Substitutions in a minibinder against a DUF2384 domain-containing protein

The target was a DUF2384 domain-containing protein from a Gammaproteobacteria bacterium.

Target sequence: MNNVATKMFFRLAEEWGLNRNQQITLLGAPSERTFYRWRSGHIAHLPHDTLERISVLSGIRDATHVLLPIPERANAWVKRPNETFGGRSALDVMLLGRVEHLYQVRRLLESWIA

Starting binder sequence: SLVRVDLVLLSGGIKVIIAPKKDVSYRIEGGILYIRVRDQEFRFPKSDPDYEADKRDVKKILASQ

The two are predicted to dock like this:
């Protein structure tokens, strides 16, 4: 079974220590039944929105590792309170639930690379 | 030789600086870590959640060949 996108997401979820509700939110709020089907590998088709979210999340993860080559530091930064986000973490912003929040975090990280 | 110094600032921002190793130093005074890179100095109070990580990373850089 080839479900590269969902395998990438669930690995990221483990690295960031995300609970189930956080994972559901980042994937675009699938039903719990649909979420467990995706986690178990029963994937016939991912919605376009979910594929886009996974792509942006993967870009965020990659940008953190470019900026902070030590994986523990990169993964910890995502949950660190930030003045840039008014005291919220990058993860808190991502959990606001819309795909534009994911792009907001990615753009910030990318601005620090260049 | 050039080294890469990656700092997580008190604000939560990330600073990446490329500098000659000889231009990188640190000191600890009054419970505050000061990391100097060229003409810039960064301070990390012991209460900073990144104090230990920034201290460890700069010490590793200075110990490297």
């Amino acid at each position: 079974m080839n479900n590269v996108a969902t395998k990438m997401f669930f690995r990221l979820a483990e690295e960031w220590g995300l609970n189930r509700n956080q994972q559901i939110t980042l994937l675009g709020a699938p039903s719990e039944r649909t979420f467990y089907r995706w986690r178990s590998g029963h994937i016939a088709h991912l919605p376009h929105d979910t594929l886009e979210r996974i792509s942006v999340l993967s870009g965020i993860r990659d940008a953190t590792h470019v900026l902070l080559p030590i994986p523990e530091r990169a993964n910890a930064w995502v949950k660190r309170p930030n003045e840039t986000f008014g005291g919220r973490s990058a993860l808190d912003v991502m959990l606001l639930g819309r795909v534009e929040h994911l792009y907001q975090v990615r753009r910030l990280l990318e601005s620090w690379i260049a | 030789s050039l080294v890469r110094v990656d700092l997580v600032l008190l604000s939560g921002g990330i600073k990446v600086i490329i500098a000659p190793k000889k231009d990188v130093s640190y000191r600890i005074e009054g419970g505050i870590l000061y990391i100097r890179v060229r003409d810039q100095e960064f301070r990390f109070p012991k209460s900073d959640p990144d104090y230990e990580a920034d201290k460890r990373d700069v010490k590793k850089i200075l110990a490297s060949q």

All structures and binding outcomes reported here were computed, and none was measured.

Step 1. Binder leucine 10, a loop residue whose backbone hydrogen-bonded to target Arg80, was changed to methionine. Once this substitution was introduced, the predicted interaction strengthened, and the variant became the template for further changes. Met10 kept the bond, and binder Gly12 gained a backbone hydrogen bond to target Asn82, possibly because the loop settled differently.

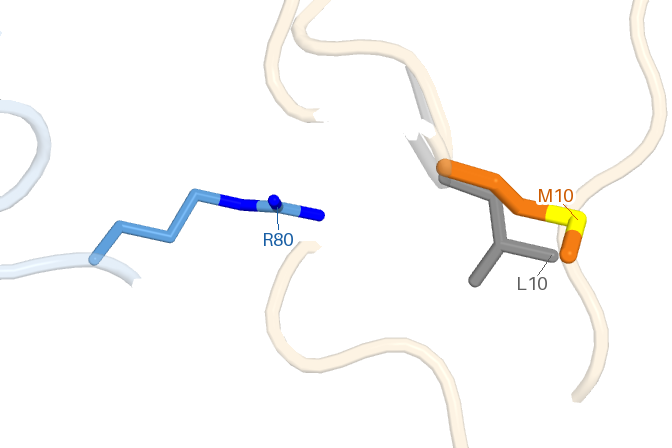
Leucine 10 to methionine beside target Arg80, with the old side chain gray, the new one orange and the target blue. Here and below, any dashes link polar atoms that lie close in one sampled model; some don't hold up in repeat predictions, and the text doesn't count them.

Step 2. Arginine 4, on the binder's first strand, was changed to tyrosine. It had hydrogen-bonded to the backbone of target Val66 and Leu67 and packed against Pro69. The predicted binding call was a large loss, and the template was retained. No reliable pose emerged; a rigid ring may have been unable to reach those backbone groups.

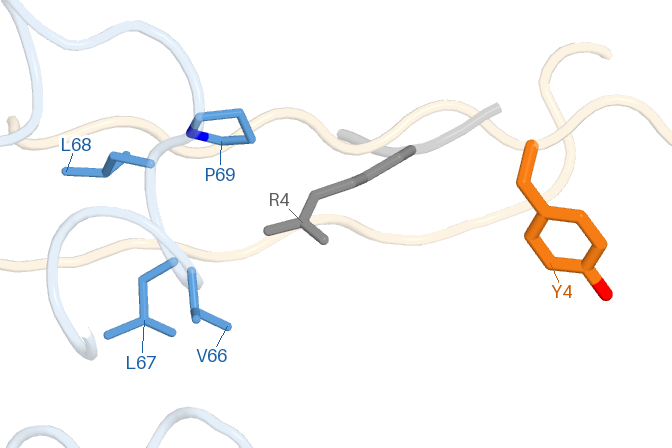
Arginine 4 to tyrosine, overlaid on the template's pose, near target Val66, Leu67 and Pro69.

Step 3. Serine 11 was changed to arginine, isoleucine 14 to leucine and aspartate 54 to tryptophan. Ser11 had shared a backbone hydrogen bond with target Glu83, Ile14 had packed against target Leu67, Leu68, Trp77 and Trp112, and Asp54 had formed a salt bridge with target Arg73. Due to these substitutions, the modelled interaction was severely undermined, and they were discarded. The binder's placement became uncertain, perhaps through altered hydrophobic packing and the missing charge pair.

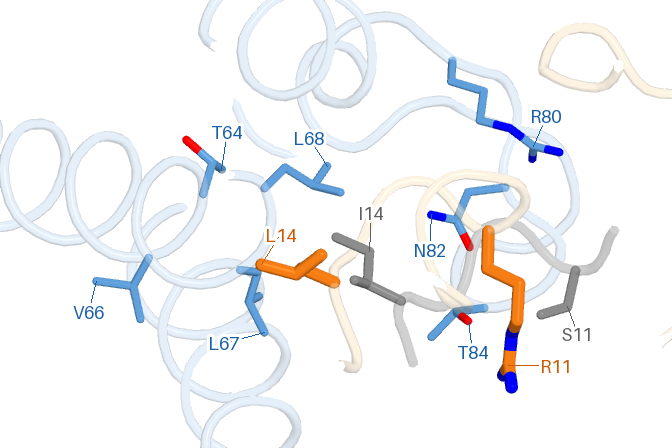
Isoleucine 14 to leucine and serine 11 to arginine, overlaid on the template's pose, near target Leu67, Leu68 and Asn82.

Step 4. Arginine 4 was changed to lysine, methionine 10 to phenylalanine, alanine 53 to methionine and aspartate 57 to proline. Arg4 and Met10 had made the hydrogen bonds described above; on the binder's helix, Ala53 had packed against target Arg73 and Asp57 had paired with its charge. As a result of this set, predicted affinity decreased sharply, and the template stood. No dependable complex was obtained. Proline, which removes the acid and distorts helices, was one plausible cause.

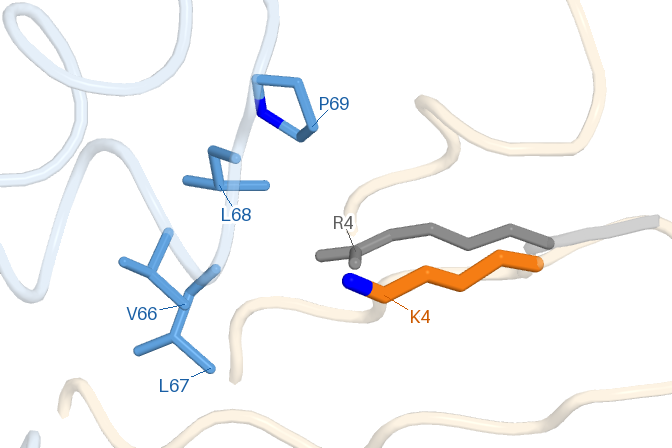
Arginine 4 to lysine, overlaid on the template's pose, near target Val66, Leu67 and Pro69.

Step 5. Valine 8, a strand residue packed against target Leu68 and Arg80, was changed to isoleucine. Once it was introduced, the predicted interaction weakened greatly, and the variant was set aside. The pose was unreliable, and the contacts did not explain why this template responded so strongly to one added carbon.

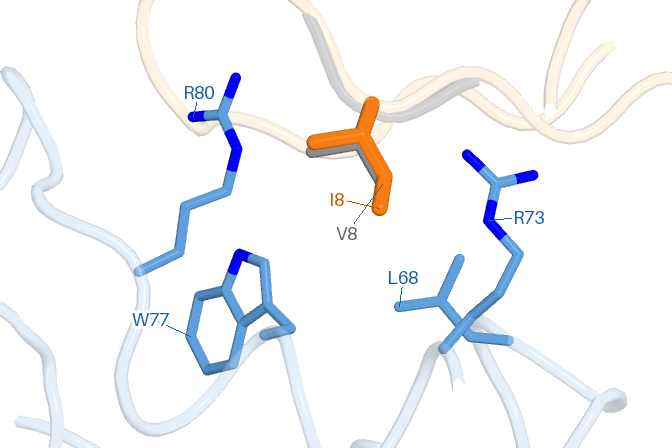
Valine 8 to isoleucine among target Leu68, Arg73, Trp77 and Arg80.

Step 6. Proline 49, which grazed target Arg80, was changed to threonine, and aspartate 57, salt-bridged to target Arg73, to glutamate. The computed binding call was a large loss, so neither was kept. No clear binding mode remained. Since glutamate preserved the charge, a loosened loop at position 49 was a possible cause.

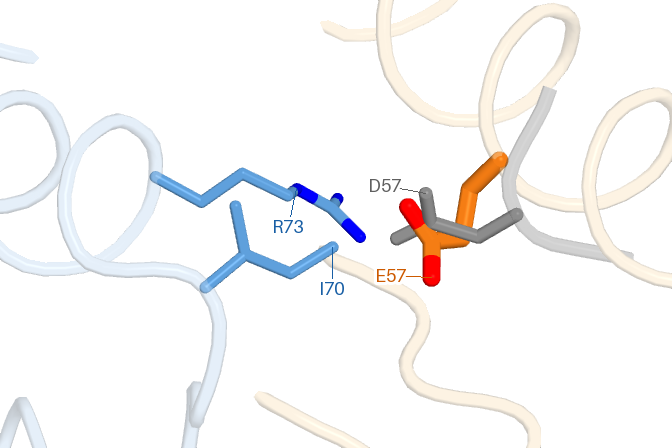
Aspartate 57 to glutamate near target Ile70 and Arg73.

Step 7. Serine 11 was changed to isoleucine, proline 49 to asparagine and alanine 53 to isoleucine. They had contacted target Glu83, Arg80 (marginally) and Arg73, respectively. Due to these substitutions, the predicted interaction was heavily undermined, and the template was unchanged. The binder could not be placed reliably; branched side chains may have crowded sites previously held by small residues.

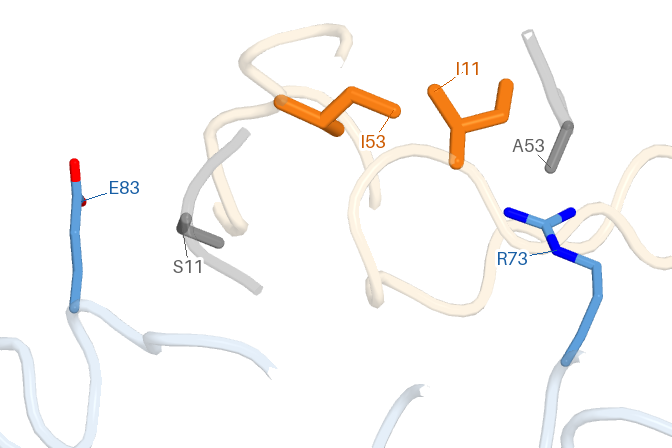
Serine 11 and alanine 53 to isoleucine, overlaid on the template's pose, near target Glu83 and Arg73.

Step 8. Leucine 9, whose backbone hydrogen-bonded to target Arg80, was changed to aspartate, and proline 49, at the edge of that arginine, to alanine. As a result, predicted affinity fell steeply, and both were dropped. The pose was uncertain. Aspartate is a poor strand former and may have unsettled the backbone at this contact.

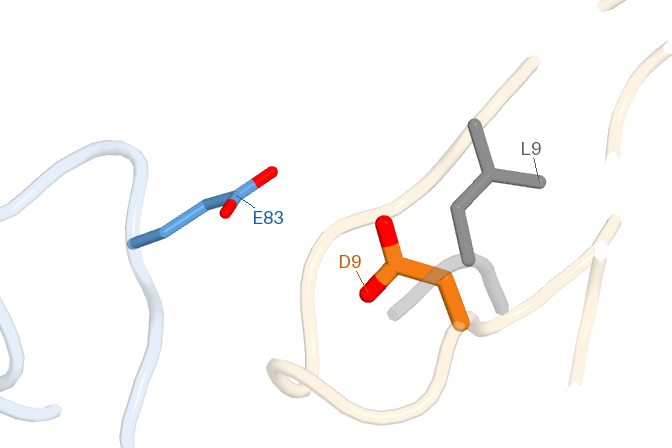
Leucine 9 to aspartate near target Glu83.

Step 9. Aspartate 6 and alanine 53 were each changed to serine. Asp6 had only brushed target Leu67, Leu68, Pro69 and Arg73, while Ala53 had packed against Arg73. Once the serines were introduced, the predicted interaction strengthened greatly, giving a new template. Ser6 hydrogen-bonded to the backbone of target Leu67, a bond that binder Arg4 lost, and Ser53 kept the packing. A neutral hydroxyl probably suited this largely nonpolar patch better than a carboxylate, although neither substitution was tested alone.

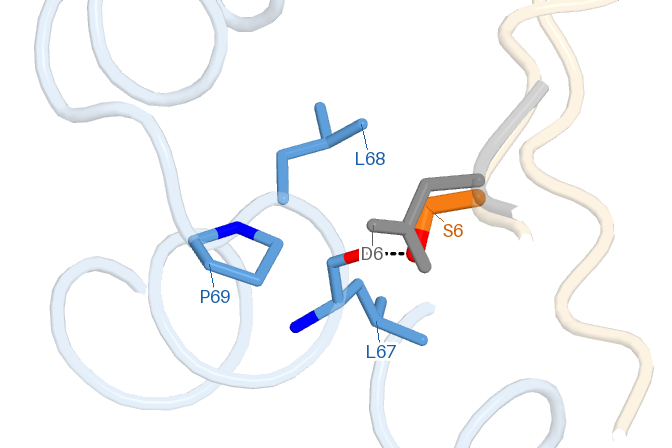
Aspartate 6 to serine beside target Leu67, Leu68 and Pro69.

Step 10. Valine 8 was changed to glycine, leucine 9 to glutamate, isoleucine 14 to valine and aspartate 54 to tyrosine. Val8 and Ile14 had packed around target Leu68 and Trp77, Leu9 had bonded to target Arg80 through its backbone, and Asp54 had paired with target Arg73. The predicted binding call was a large loss, and the set was rejected. No credible pose was found, plausibly because smaller side chains left the hydrophobic contact underfilled.

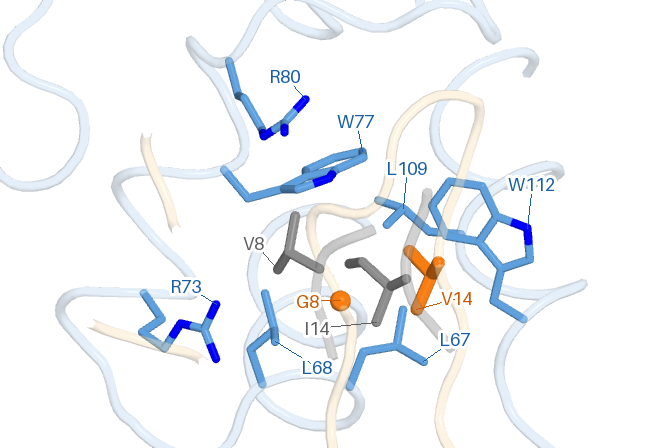
Isoleucine 14 to valine and valine 8 to glycine, overlaid on the template's pose, near target Leu68, Trp77 and Trp112.

Step 11. Isoleucine 14 was changed to arginine, valine 16 to alanine, proline 49 to phenylalanine and aspartate 50 to valine. Ile14 had occupied the hydrophobic patch, Val16 and Pro49 had skimmed target Leu67 and Arg80, respectively, and Asp50 had bridged target Arg73 and Arg80. Due to these substitutions, the modelled interaction was severely undermined, and none was retained. Placement was unreliable; burying a charge while removing salt bridges was probably costly.

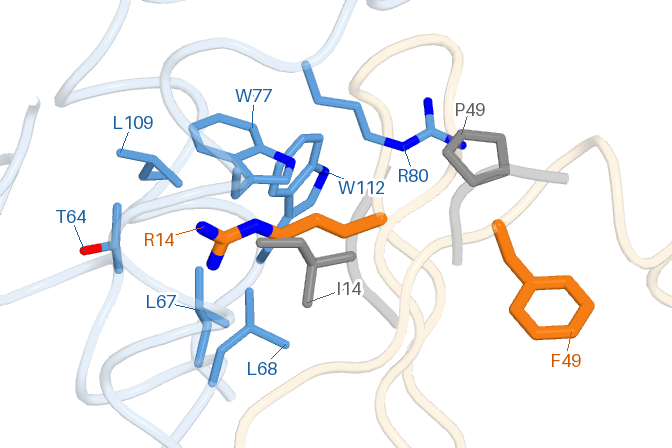
Isoleucine 14 to arginine and proline 49 to phenylalanine, overlaid on the template's pose, near target Leu67, Trp77, Arg80 and Trp112.

Step 12. Valine 8 was changed to glutamate, methionine 10 to serine and serine 11 to asparagine. Val8 had packed against target Leu68, Trp77 and Arg80, and the loop residues had made backbone bonds to target Arg80 and Glu83. As a result of this set, predicted affinity decreased sharply, leaving the template in place. The complex was poorly defined, possibly because a carboxylate faced leucine and tryptophan.

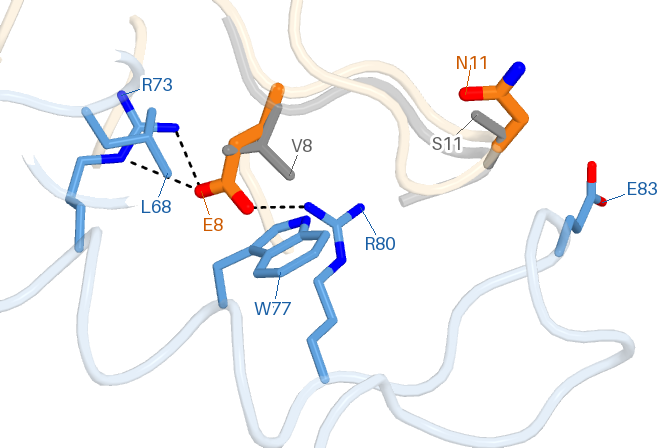
Valine 8 to glutamate and serine 11 to asparagine near target Leu68, Trp77, Arg80 and Glu83.

Step 13. Valine 8 was changed to isoleucine, methionine 10 to proline and aspartate 57 to glutamate. They had provided, respectively, packing around target Trp77, a backbone bond to target Arg80 and a salt bridge to target Arg73. Once these were introduced, the predicted interaction strengthened, and all were carried forward. Those contacts persisted, and Ile8 also reached Arg73. That arginine gained hydrogen bonds from binder Ser6 and Ser53 and lost both its bridge to binder Asp50 and the nearby like charge of binder Arg56. Ile8 and Glu57 had fared badly in steps 5 and 6, so their effect apparently depended on context, perhaps the serines or a loop stiffened by Pro10.

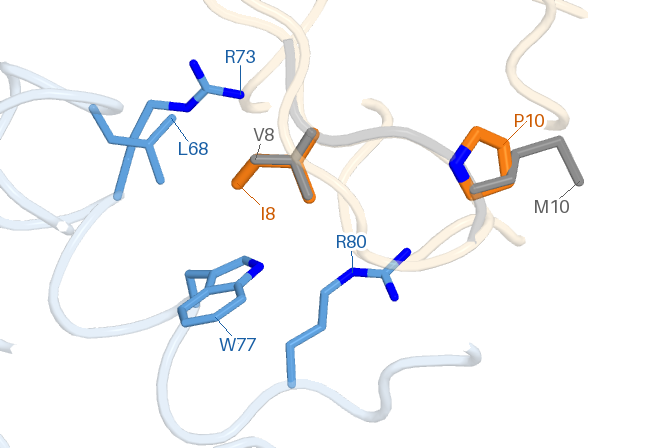
Valine 8 to isoleucine and methionine 10 to proline near target Leu68, Arg73, Trp77 and Arg80.

Step 14. Aspartate 50, salt-bridged to target Arg80, was changed to serine, arginine 56 to leucine and lysine 60 to alanine. Neither basic residue had made steady target contact. The predicted binding call was a gain, and the variant became the template. Ser50 hydrogen-bonded to Arg80, against which binder Pro49 now packed. Leu56 lightly touched target Ile70, Glu72 and Arg73, and Ala60 grazed Ile70. Removing positive charge near the target's arginines may have helped.

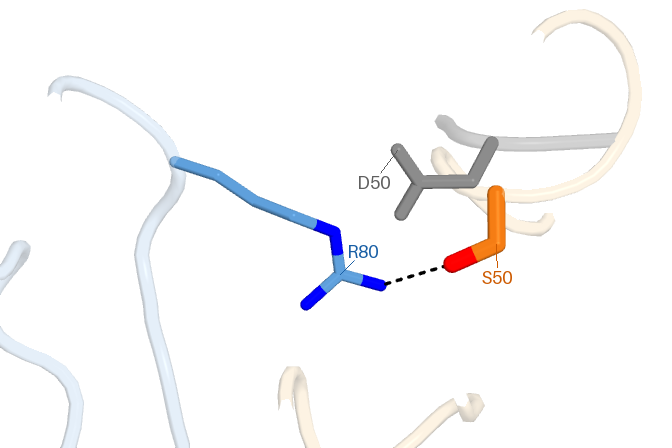
Aspartate 50 to serine beside target Arg80.

Step 15. Leucine 7 was changed to glutamine, proline 49 to arginine, leucine 56 to lysine and glutamate 57 to aspartate. Pro49 had packed against target Arg80, both leucines had brushed target Arg73, and Glu57 had salt-bridged to it. Due to these substitutions, the predicted interaction was greatly undermined, and they were abandoned. No trustworthy pose resulted; the new positive charges may have repelled the target's arginines.

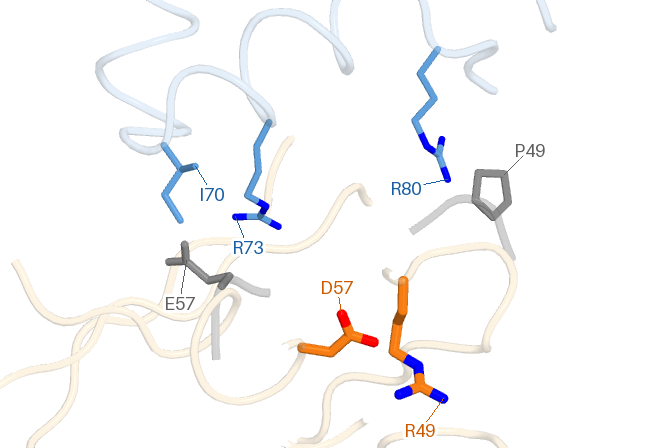
Glutamate 57 to aspartate and proline 49 to arginine, overlaid on the template's pose, near target Ile70, Arg73 and Arg80.

Step 16. Lysine 55, a helix residue without steady target contact, was changed to leucine. Following this substitution, predicted affinity roughly held, and the template was kept. Binder Leu56 now packed against target Arg73, but Leu55 stayed clear of the target, which probably explained the indifference.

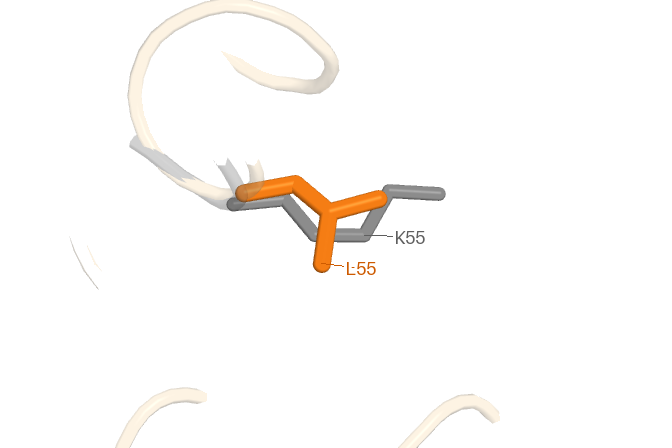
Lysine 55 to leucine, with no target residue close enough to be drawn.

Step 17. Arginine 4 was changed to glutamine, tyrosine 34 to valine, serine 50 to aspartate and aspartate 54 to asparagine. Arg4 had hydrogen-bonded to the target's Val66 backbone and Ser50 to its Arg80; Asp54 had paired with target Arg73, and Tyr34 had no steady contact. Once these were introduced, the predicted interaction strengthened, and the set was adopted. Gln4 kept the backbone bond, Asp50 restored the Arg80 salt bridge, and Asn54 hydrogen-bonded to Arg73. Binder Leu56 gained packing against target Glu72, while binder Pro49 lost its packing. The restored bridge may have contributed, but its effect was not isolated.

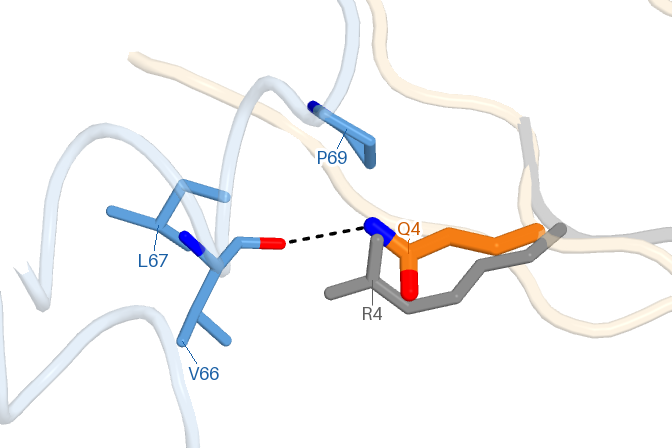
Arginine 4 to glutamine near target Val66, Leu67 and Pro69.

Step 18. Serine 11 and isoleucine 14 were each changed to methionine, and asparagine 54 to tyrosine. They had engaged, respectively, target Glu83, the hydrophobic patch around target Trp77, and target Arg73. The computed binding call was a large loss, and the template remained. The pose was unresolved; flexible methionine may have fitted the patch less well, or tyrosine may have crowded Arg73.

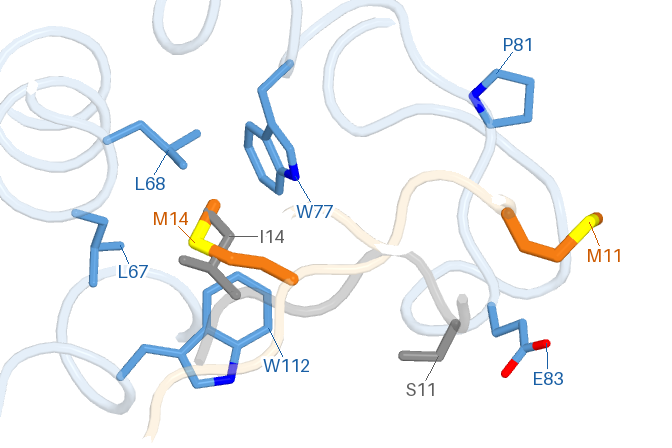
Isoleucine 14 and serine 11 to methionine near target Leu67, Trp77, Glu83 and Trp112.

Step 19. Serine 6 was changed to alanine, isoleucine 8 to arginine, serine 11 to asparagine and leucine 56 to proline. Ser6 had hydrogen-bonded to target Leu67 and Arg73, and Ser11 to target Glu83. Ile8 had packed against target Leu68, Trp77 and Arg80, and Leu56 against target Ile70 and Glu72. Due to these substitutions, the predicted interaction was severely undermined, and they were discarded. No reliable complex formed; the lost hydroxyl, buried charge and helical proline were all plausible causes.

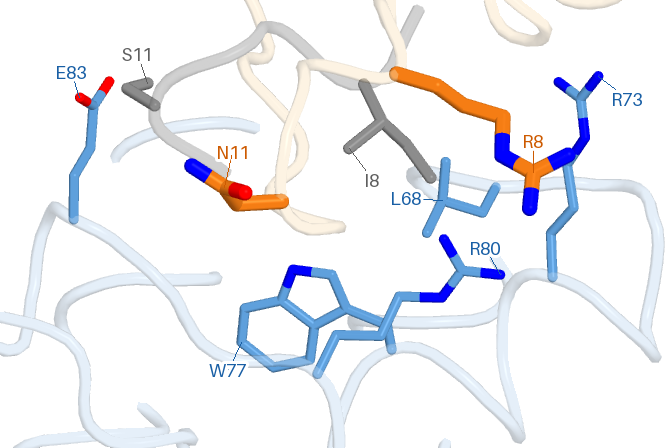
Isoleucine 8 to arginine and serine 11 to asparagine near target Leu68, Trp77, Arg80 and Glu83.

The design from step 17 was the best overall. It was predicted to bind far better than the starting design, and its interface was modelled with confidence.

Final binder sequence: SLVQVSLILPSGGIKVIIAPKKDVSYRIEGGILVIRVRDQEFRFPKSDPDYESNKLEVKAILASQ

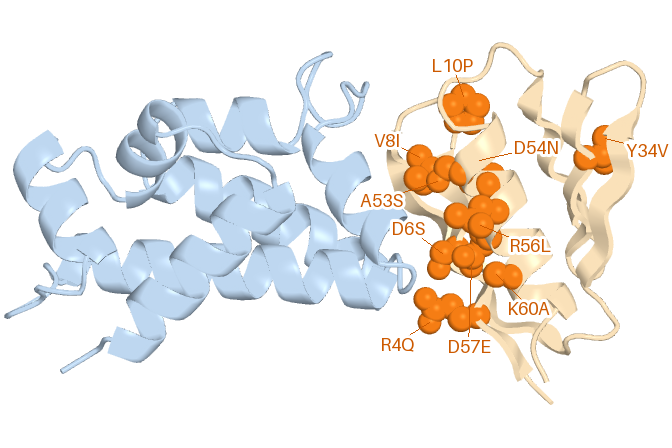
The final complex, with the target pale blue, the binder pale orange and side chains that differ from the start as orange spheres.

The predictions favored branched hydrophobic side chains on the binder's strands: Ile8, Ile14 and Val16 together covered target Leu67, Leu68, Trp77 and Trp112. Beside them, polar Gln4 and Ser6 hydrogen-bonded to the backbone of target Val66 and Leu67. Binder Pro10, Ser11 and Gly12 used their own backbone to engage target Arg80, Glu83 and Trp77, and position 10 accepted leucine, methionine or proline.

The target's arginines were best matched by acidic or neutral polar partners: binder Asp50 for Arg80, and binder Ser53, Asn54 and Glu57 for Arg73. A nonpolar Leu56 on the binder's helix covered target Ile70 and Glu72.

The predictions disfavored tyrosine at binder position 4, charges at 8, 9 or 14, aromatic rings at 54, proline at 56 or 57, and added positive charge near the target's arginines. Every variant that replaced binder Ser11, Ile14 or Pro49 also fared much worse. Apart from the tyrosine at position 4, these cautions rested on combined substitutions, and Ile8 showed that the same substitution could fare differently in another context.